Design review: a helical minibinder against a DUF4240 domain-containing protein

The target was a DUF4240 domain-containing protein, and the chain modelled here may be only one domain of it. The binder was a 92-residue minibinder that met the target with two of its helices, helix 1 and helix 4. All the structures and binding outcomes below were computed; none was measured in a laboratory, so whether any of these designs really binds is unknown.

Target sequence: MNENSFWQLIEACGPARPDPEGDELADALASRLMSGPVAAVIGFAEQLAWALYRLDRREYGADLSGDAFLYSRAAVVAAGRAEFESVLGDPALFRPYRDGLVWAEALLYVPDRAYGHLTGEPWDRRTRYSCESYSNSAGWARA

Starting binder sequence: MSEEEVIQRVSRKMREVRHNKEFQKELKKKGIKKVSKEFIEKLLKEFEEYLKENGISEELREILLKDFRKLLEEFGKRGFDVEEVADFIIRP

The two are predicted to dock like this:
Amino acid sequence: MNENSFWQLIEACGPARPDPEGDELADALASRLMSGPVAAVIGFAEQLAWALYRLDRREYGADLSGDAFLYSRAAVVAAGRAEFESVLGDPALFRPYRDGLVWAEALLYVPDRAYGHLTGEPWDRRTRYSCESYSNSAGWARA
Amino acid sequence: MSEEEVIQRVSRKMREVRHNKEFQKELKKKGIKKVSKEFIEKLLKEFEEYLKENGISEELREILLKDFRKLLEEFGKRGFDVEEVADFIIRP
Repeated sequence: MNENSFWQLIEACGPARPDPEGDELADALASRLMSGPVAAVIGFAEQLAWALYRLDRREYGADLSGDAFLYSRAAVVAAGRAEFESVLGDPALFRPYRDGLVWAEALLYVPDRAYGHLTGEPWDRRTRYSCESYSNSAGWARA
Repeated sequence: MSEEEVIQRVSRKMREVRHNKEFQKELKKKGIKKVSKEFIEKLLKEFEEYLKENGISEELREILLKDFRKLLEEFGKRGFDVEEVADFIIRP
């Protein structure tokens, strides 16, 4: 799954109303991925981790605990490509997610759900980039 | 283990402590301990030494120590055994 297809899928599954913790988005994404090949699940997980890794920087999360920062970054991804790219270009636009603790934790479990459904095995695969907070060490180094 | 792998493991464990209800339930079974500021500082020093031994840069050590302190203080106020929390994070 390439980056364009990842964002198209996110936006196709996005709800028209508020979606606490990203539950409706996650359910829609999981359903779509469960209908397709395992390779699409693996590619989705890679693209999700990459998006989260790019936001894993001091200017976004310096005052957040690692868990809150991860869930707030997930909410930016859940908001779609335009919002993600705006926030990536301007840390000030992350403030509503950080200060309001706007979360989409459920998005993080979509690969686990879809992989388990398709294969009968737990998701224990590593992505090329880690989504866990502080893993992007270059983003936390002082300038 | 690389710097990123150590950080990933530690950050995942801190997140697990905060959000895993079964883990928290097991910690409560071990009893309630009053925790002193000095004891928390001892655990922070041990965590810092762990991070240094694993090659974590000074900048990332500062960030991880800040998050670790918040975790220990929160769980100490809730009556958890902060030594067990630290042990889970440092040496699984």

The site on the target combined helical residues (R58, G66, D67, L70, Y71, Y109, S137, W140) with loop residues (among them D63, S65, R126, S130, E132, Y134 and R142). It was mixed in character: acidic at D67 and E132, basic at R126 and R142, and aromatic at Y71, Y134 and W140. In the starting model, the binder's helix 1 laid I7 against target Y134, hydrogen-bonded S11 to the backbone of S133, and set R15, R18 and H19 around D67. Helix 4 placed L60 and I63 on W140, paired E62 with R142 and K66 with D63, and hydrogen-bonded D67 to Y134 and the backbone of G66. Residues are numbered along each chain. Each trial below altered the best design so far, called the baseline.

Trial 1. The change was K66R, in helix 4 of the binder. The K66R variant was predicted to bind the target far less avidly than the baseline, which stayed as it was. K66 had formed a salt bridge with target D63, whereas the model could not place R66 with any confidence. Arginine keeps the positive charge, so charge alone does not account for the drop; its larger head group may have fitted poorly, but the contacts do not settle it.

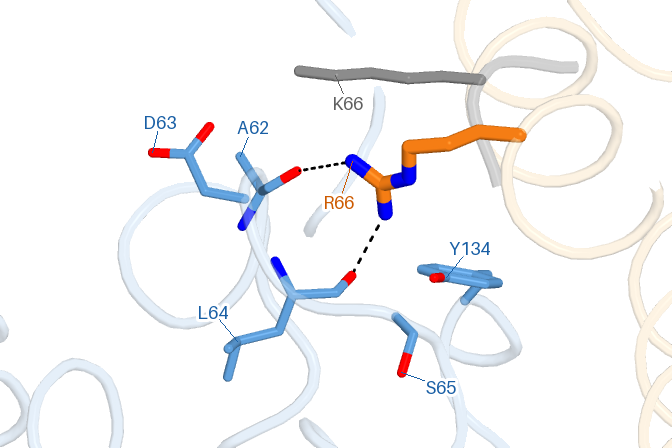
Binder change K66R beside target residues A62, D63, L64, S65 and Y134, with the old side chain in gray, the new one in orange and the target in blue. The close-ups each come from a single predicted structure, whose polar contacts are dashed; the text counts only contacts that most of the models share.

Trial 2. The change was Q8E, in helix 1. For the Q8E variant, the predicted binding affinity improved, and E8 was carried into the baseline. Q8 had hydrogen-bonded to target S130 and rested against S130 and E132. E8 kept the touching contacts but not the hydrogen bond, and it put a negative charge close to that of E132. Nothing at position 8 itself explains the gain. Elsewhere, binder E4 picked up hydrogen bonds to the side chain and backbone of S137, which may have helped.

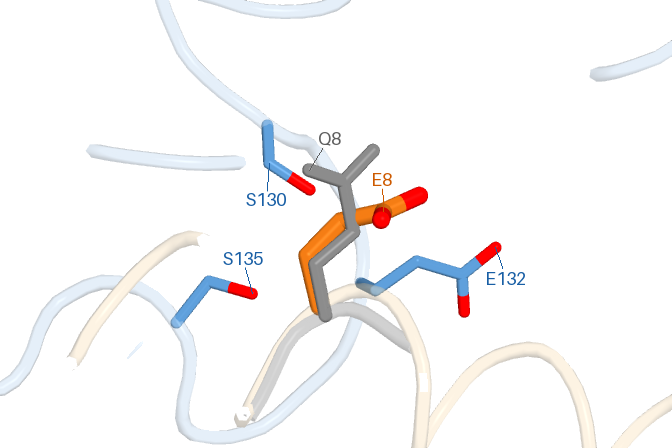
Binder change Q8E, with target residues S130, E132 and S135.

Trial 3. Three changes were made together: E3H and R12Y in helix 1, and D67G in helix 4. As for E3H, R12Y and D67G, the binder was predicted to end up binding much worse, and the baseline was kept. E3 had only grazed target S137, and R12 had lain against E132. D67 had sat on S65 and hydrogen-bonded to the backbone of G66. None of the three new residues was placed reliably. Glycine has no side chain with which to replace D67's contacts, a likely part of the loss, though the trial cannot separate the three.

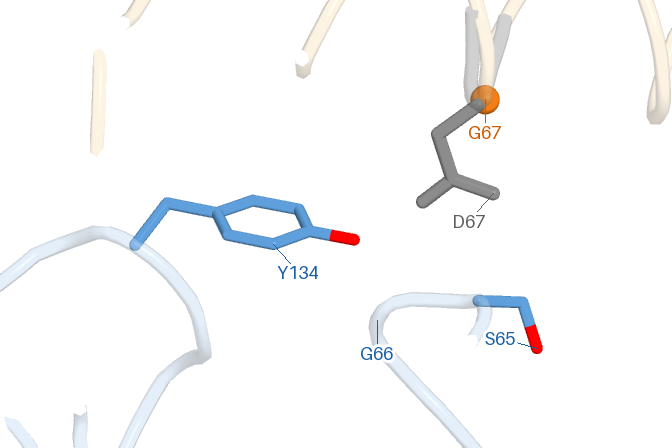
Binder change D67G laid onto the earlier pose, with target residues S65, G66 and Y134.

Trial 4. The changes were E8H and H19Y in helix 1, and E59Q in helix 4. Probably, E8H, H19Y and E59Q together left the binder holding the target less tightly, and none was carried forward. H8 moved onto target R126, away from S130 and E132. Y19 still lay against D67 and Y71 but lost the hydrogen bond that H19 had made to D67. E59 had formed a salt bridge with R142 and a hydrogen bond to its backbone; Q59 only brushed A141 and R142. Losing negative charge beside the basic R142 probably contributed, but the shares of the three changes remain unknown.

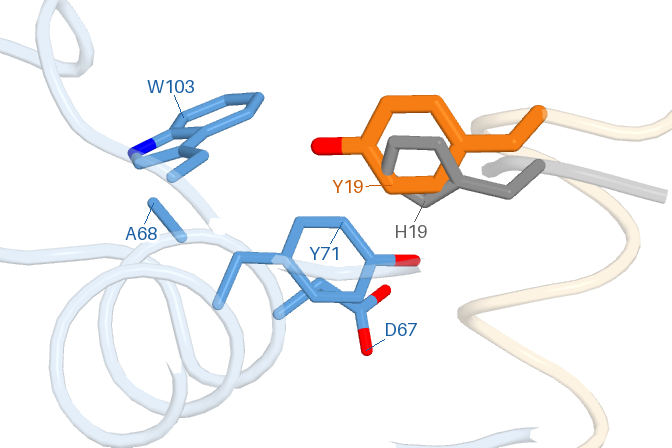
Binder change H19Y, with target residues D67, A68, Y71 and W103.

Trial 5. The changes were R12H in helix 1, and E59D and L64I in helix 4. The variant with R12H, E59D and L64I was predicted to bind the target more avidly than the baseline, and all three were carried forward. H12 kept R12's contact with target E132 and added a hydrogen bond to it. D59 held its place on A141 and R142 and its hydrogen bond to the R142 backbone, though the salt bridge was no longer seen. I64 still covered Y134. E8 now formed a salt bridge with R126 and a hydrogen bond to S130, while E4 lost its contacts with S135 and S137. The better use of E8's charge may account for some of the gain, but no single change can be credited.

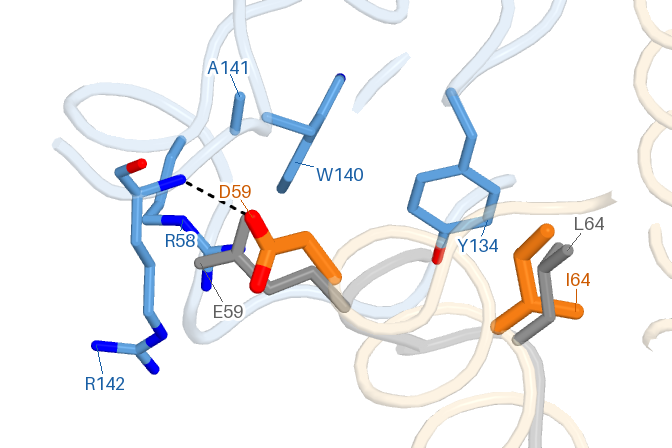
Binder changes E59D and L64I, with target residues R58, Y134, W140, A141 and R142.

Trial 6. The change was D59I, in helix 4. For the D59I variant, the predicted binding affinity declined sharply, so D59 stayed. D59 had touched target A141 and R142 and hydrogen-bonded to the backbone of R142. I59 kept only the contact with R142, and a new contact from E4 to S135 did not make up the difference. Isoleucine's side chain can neither hydrogen-bond nor offer a negative charge to R142, which probably explains much of the loss.

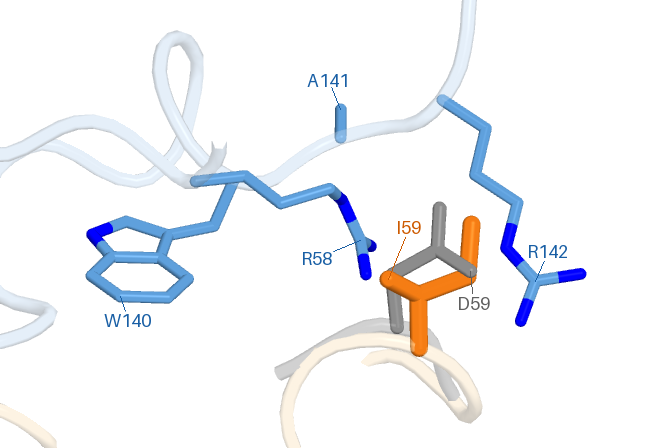
Binder change D59I, with target residues R58, W140, A141 and R142.

Trial 7. The changes were S11N and H12N in helix 1, and I63L in helix 4. As for S11N, H12N and I63L, the binder was predicted to end up binding much worse, and the baseline was unchanged. S11 had hydrogen-bonded to the backbone of target S133, H12 had hydrogen-bonded to E132, and I63 had nestled among A62, Y134 and W140. With all three altered, the model gave no dependable placement. Asparagine is bulkier than serine and may have crowded position 11, but the changes were not tested apart.

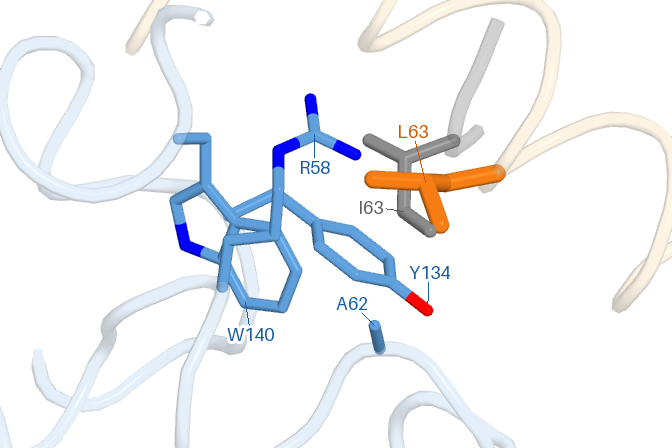
Binder change I63L, with target residues R58, A62, Y134 and W140.

Trial 8. The change was I7D, in helix 1. Probably, I7D left the binder holding the target far less tightly, and I7 was kept. I7 had rested on the aromatic side chain of target Y134, and D7 could not be placed reliably. The likely reason is that aspartate swapped a greasy side chain for a charged one where the contact had been nonpolar.

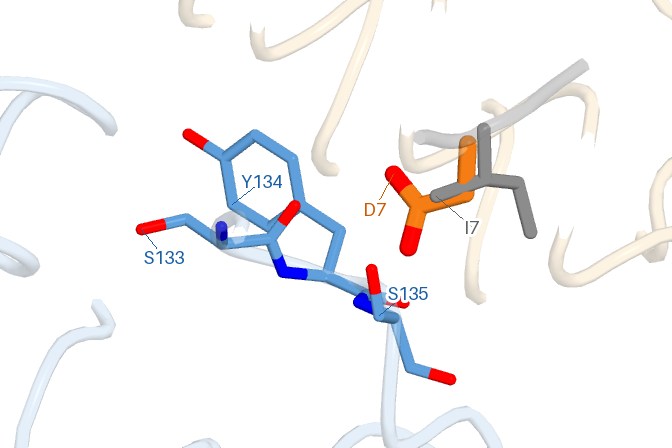
Binder change I7D laid onto the earlier pose, with target residues S133, Y134 and S135.

Trial 9. The change was R15Y, in helix 1. The R15Y variant was predicted to bind the target far less avidly than the baseline, which was retained. R15 had been one of the busiest binder residues: it formed a salt bridge with target E132, hydrogen-bonded to Y109 and lay across D67, L70 and Y71. Y15 had no trustworthy position. Tyrosine is neutral, so the loss of a positive charge between two acidic target residues probably mattered most.

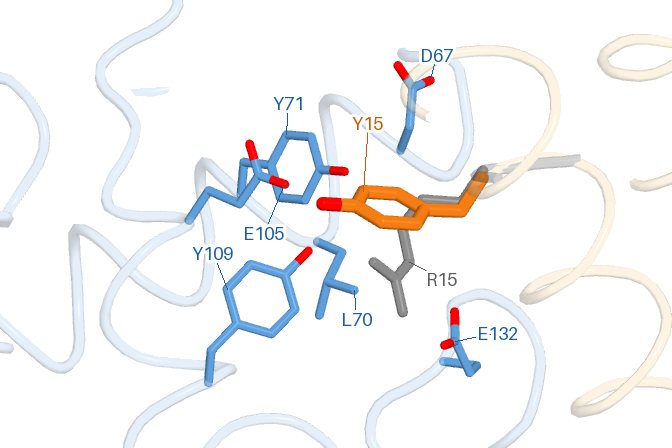
Binder change R15Y laid onto the earlier pose, with target residues D67, L70, Y71, E105, Y109 and E132.

Trial 10. The changes were E8L and H12K in helix 1, and K70E in helix 4. For the variant with E8L, H12K and K70E, the predicted binding affinity declined sharply, and nothing was carried forward. L8 kept its contact with target E132 but lost the salt bridge to R126 and the hydrogen bond to S130. K12 hardly met E132, and E70 lost the faint contact K70 had made with D63 and S65. E5 took over a salt bridge with R126, yet R15 lost its hydrogen bond to Y109. Leucine cannot pair with R126 as glutamate did, a likely share of the damage, though the three changes came together.

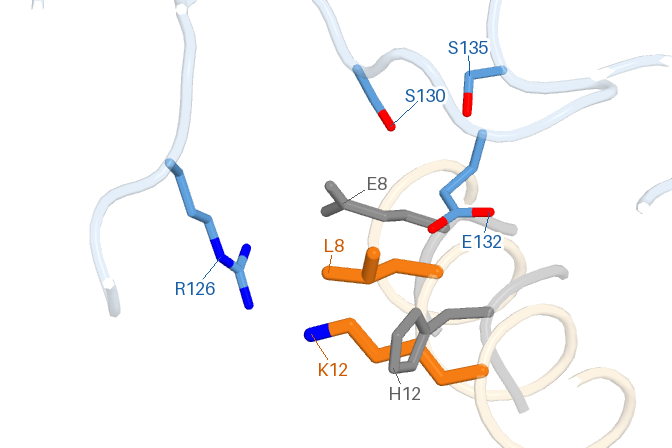
Binder changes E8L and H12K, with target residues R126, S130, E132 and S135.

Trial 11. The changes were E5Q in helix 1, and E62D and D67Q in helix 4. As for E5Q, E62D and D67Q, the binder was predicted to end up binding much worse, and the baseline stood. E5 and E62 had made only light contact with target R126 and R142. D67 had done more, with hydrogen bonds to Y134 and the backbone of G66 and a contact with S65. The complex was no longer modelled with confidence. Glutamine is longer than aspartate and uncharged, so D67Q may have cost the most, but this trial does not prove it.

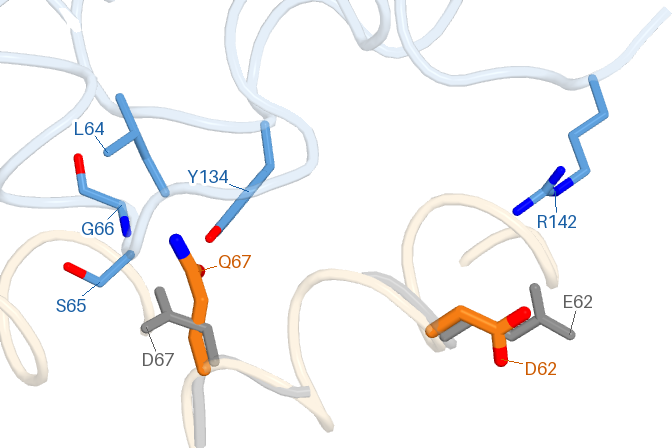
Binder changes D67Q and E62D laid onto the earlier pose, with target residues L64, S65, G66, Y134 and R142.

Trial 12. The change was E8D, in helix 1. Probably, E8D left the binder holding the target just as tightly, and the baseline kept E8. D8 preserved the salt bridge with target R126 and the hydrogen bond to S130, losing only the contact with E132. E4 gained contacts with Y53 and S135 and a hydrogen bond to the backbone of S137. Both side chains are acidic, which fits the even result.

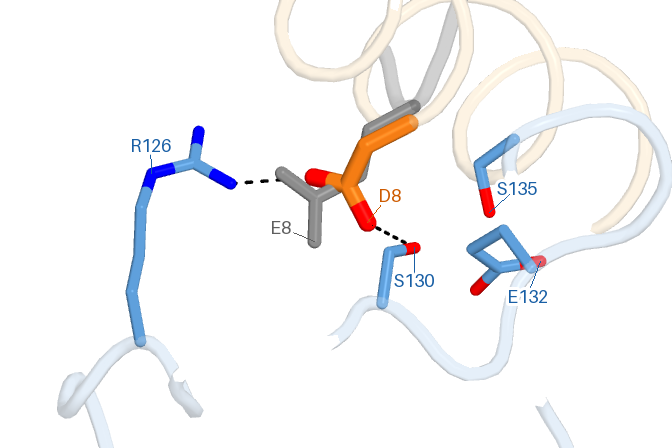
Binder change E8D, with target residues R126, S130, E132 and S135.

Trial 13. The changes were I7M and E8L in helix 1, and D59E in helix 4. The variant with I7M, E8L and D59E was predicted to bind the target far less avidly than the baseline, which was kept. I7 had covered target Y134, E8 had paired with R126, and D59 had hydrogen-bonded to the backbone of R142. None of the replacements settled into a reliable position. E8L again removed the charge facing R126, which probably hurt, while I7M and D59E were milder swaps whose effects stayed hidden.

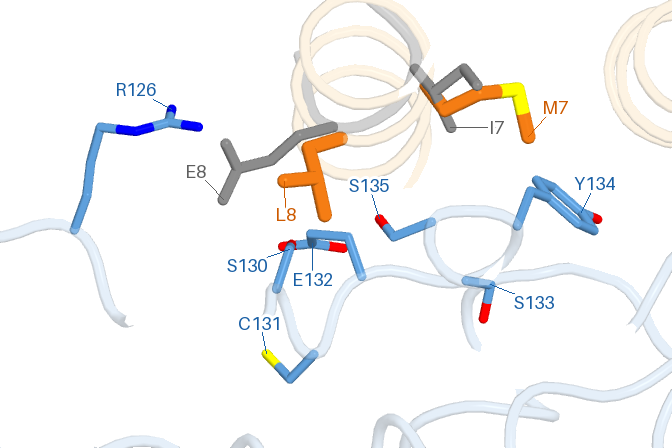
Binder changes E8L and I7M laid onto the earlier pose, with target residues R126, S130, C131, E132, S133, Y134 and S135.

Trial 14. The changes were R15Y and H19W in helix 1, and D59I in helix 4. For the variant with R15Y, H19W and D59I, the predicted binding affinity declined sharply, and the baseline was unchanged. R15Y and D59I had each been predicted to do great harm alone, so the result needs no contribution from H19W. H19 had hydrogen-bonded to target D67 and touched Y71 and W103. The model gave no firm position for W19, so tryptophan's own effect there remains open.

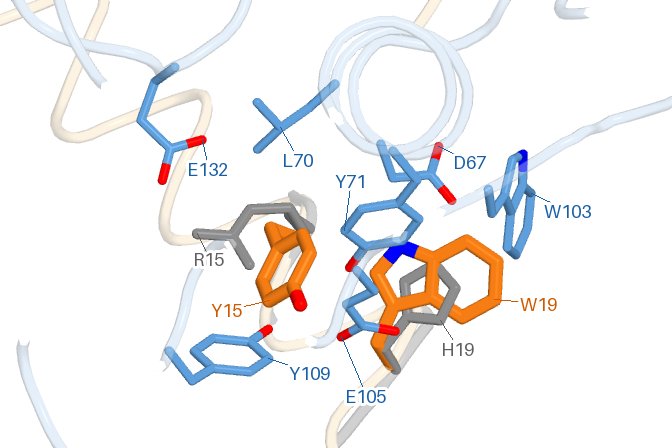
Binder changes R15Y and H19W laid onto the earlier pose, with target residues D67, L70, Y71, W103, E105, Y109 and E132.

Trial 15. The changes were I7A and H12R in helix 1, and D59S in helix 4. As for I7A, H12R and D59S, the binder was predicted to end up binding worse, and none was carried forward. A7 still reached target Y134, and R12 stayed against E132 without H12's hydrogen bond. S59 gave up the contacts with A141 and R142 for hydrogen bonds to R58 and the backbone of W140. E3 and E4 gained contacts with S137, but E8 lost its hydrogen bond to S130. Alanine offers Y134 less nonpolar surface than isoleucine, one plausible cause among several.

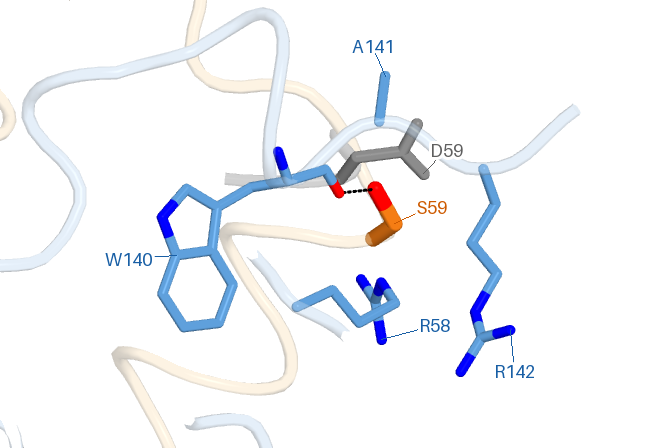
Binder change D59S, with target residues R58, W140, A141 and R142.

Trial 16. The changes were R18A in helix 1, and E62D and D67W in helix 4. Probably, R18A, E62D and D67W left the binder holding the target far less tightly, and the baseline remained. The binder shifted on the target's surface. A18 and D62 had no lasting contact, where R18 had formed a salt bridge with target D67. W67 merely skimmed L101 and V102, far from D67's old partners S65, G66 and Y134. Alanine cannot replace arginine's charge, and tryptophan is much larger than aspartate; either could have helped to dislodge the binder.

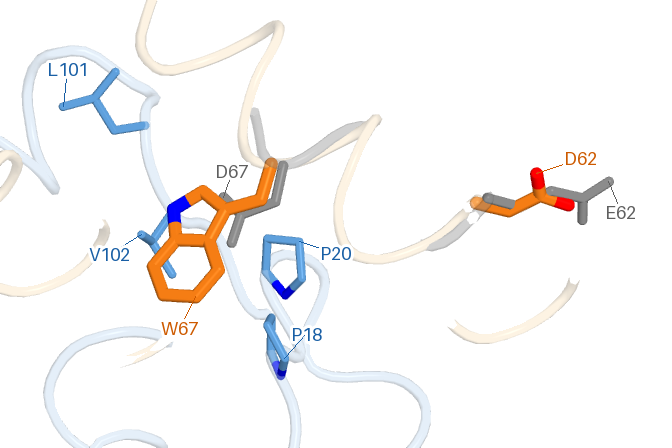
Binder changes D67W and E62D, with the old binder laid onto the new pose and target residues P18, P20, L101 and V102.

Trial 17. The change was S11Y, in helix 1. The S11Y variant was predicted to bind the target far less avidly than the baseline, which kept S11. S11 had hydrogen-bonded to the backbone of target S133, and Y11 had no credible placement. Tyrosine is far larger than serine, so it probably could not fit where the two chains met so closely.

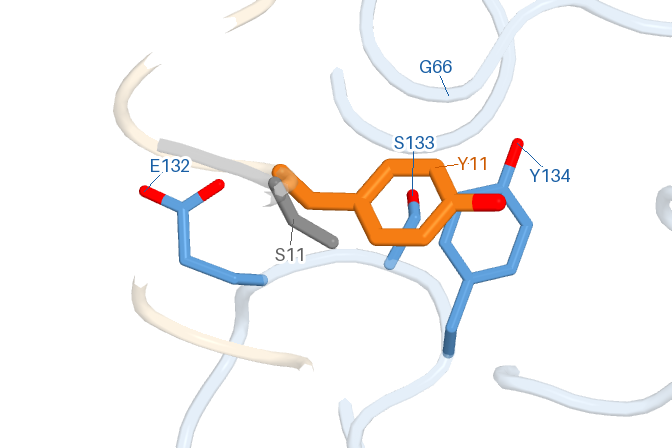
Binder change S11Y laid onto the earlier pose, with target residues G66, E132, S133 and Y134.

Trial 18. The change was S11D, in helix 1. For the S11D variant, the predicted binding affinity declined sharply, and S11 stayed. The hydrogen bond from S11 to the backbone of target S133 was again without a dependable replacement. Aspartate is closer to serine in size than tyrosine is, but it brings a negative charge near target E132, a likely source of repulsion.

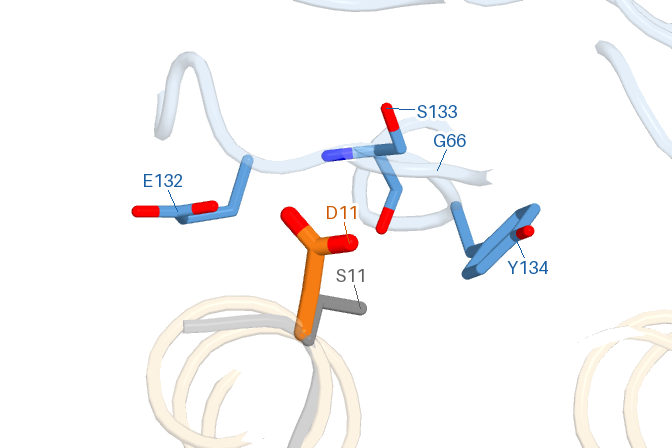
Binder change S11D laid onto the earlier pose, with target residues G66, E132, S133 and Y134.

The best design overall was the one reached in trial 5, carrying Q8E, R12H, E59D and L64I. It was predicted to bind far better than the starting design, and its interface was modelled with confidence.

Final binder sequence: MSEEEVIERVSHKMREVRHNKEFQKELKKKGIKKVSKEFIEKLLKEFEEYLKENGISEDLREIILKDFRKLLEEFGKRGFDVEEVADFIIRP

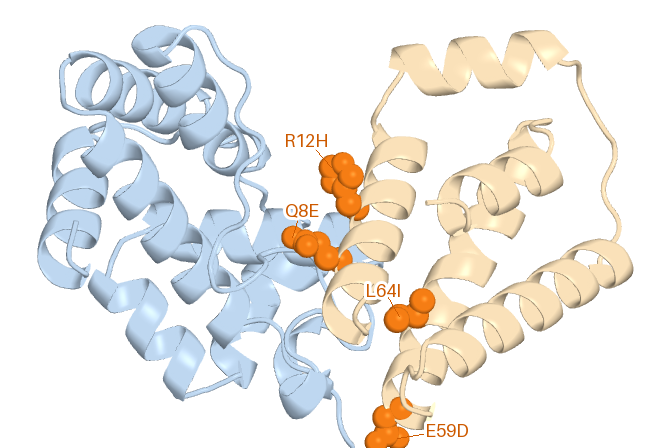
The whole final complex, with the target in pale blue, the binder in pale orange and the side chains that differ from the start as orange spheres.

What this target wants from a binder, as far as the predictions go, is a helix 1 that matches its charges and a helix 4 that covers Y134 and W140 while holding the loop ends. On helix 1, position 8 favors an acidic residue facing R126 and S130: glutamate and aspartate were predicted to do equally well, while leucine and histidine appeared only in poorer combinations. Position 15 favors arginine, between D67 and E132; tyrosine was predicted to fail there even alone. Position 18 probably also needs its positive charge for D67, though alanine was tried only alongside other changes. Position 11 favors small, uncharged serine, since tyrosine and aspartate each failed alone in the predictions.

Position 7 favors a nonpolar side chain against Y134, and aspartate should be avoided. Isoleucine is the safest choice there, as methionine and alanine were tested only in mixed company. Histidine at 12 and at 19 suits the acidic E132 and D67 respectively, but the evidence for each comes from combined changes.

On helix 4, position 59 favors an acidic residue by R142, and isoleucine should be avoided. Aspartate and glutamate both appeared in favorable designs, and the choice between them is unresolved. Position 67 favors aspartate, which reaches Y134 and the backbone of G66; glycine, glutamine and tryptophan all appeared in much poorer variants, never alone. Position 66 favors lysine over arginine, for reasons the contacts leave unclear. L60, I63 and I64 supply the nonpolar cover over Y134 and W140; L60 was never varied, and the other two were changed only in combinations, so keeping them is the cautious course.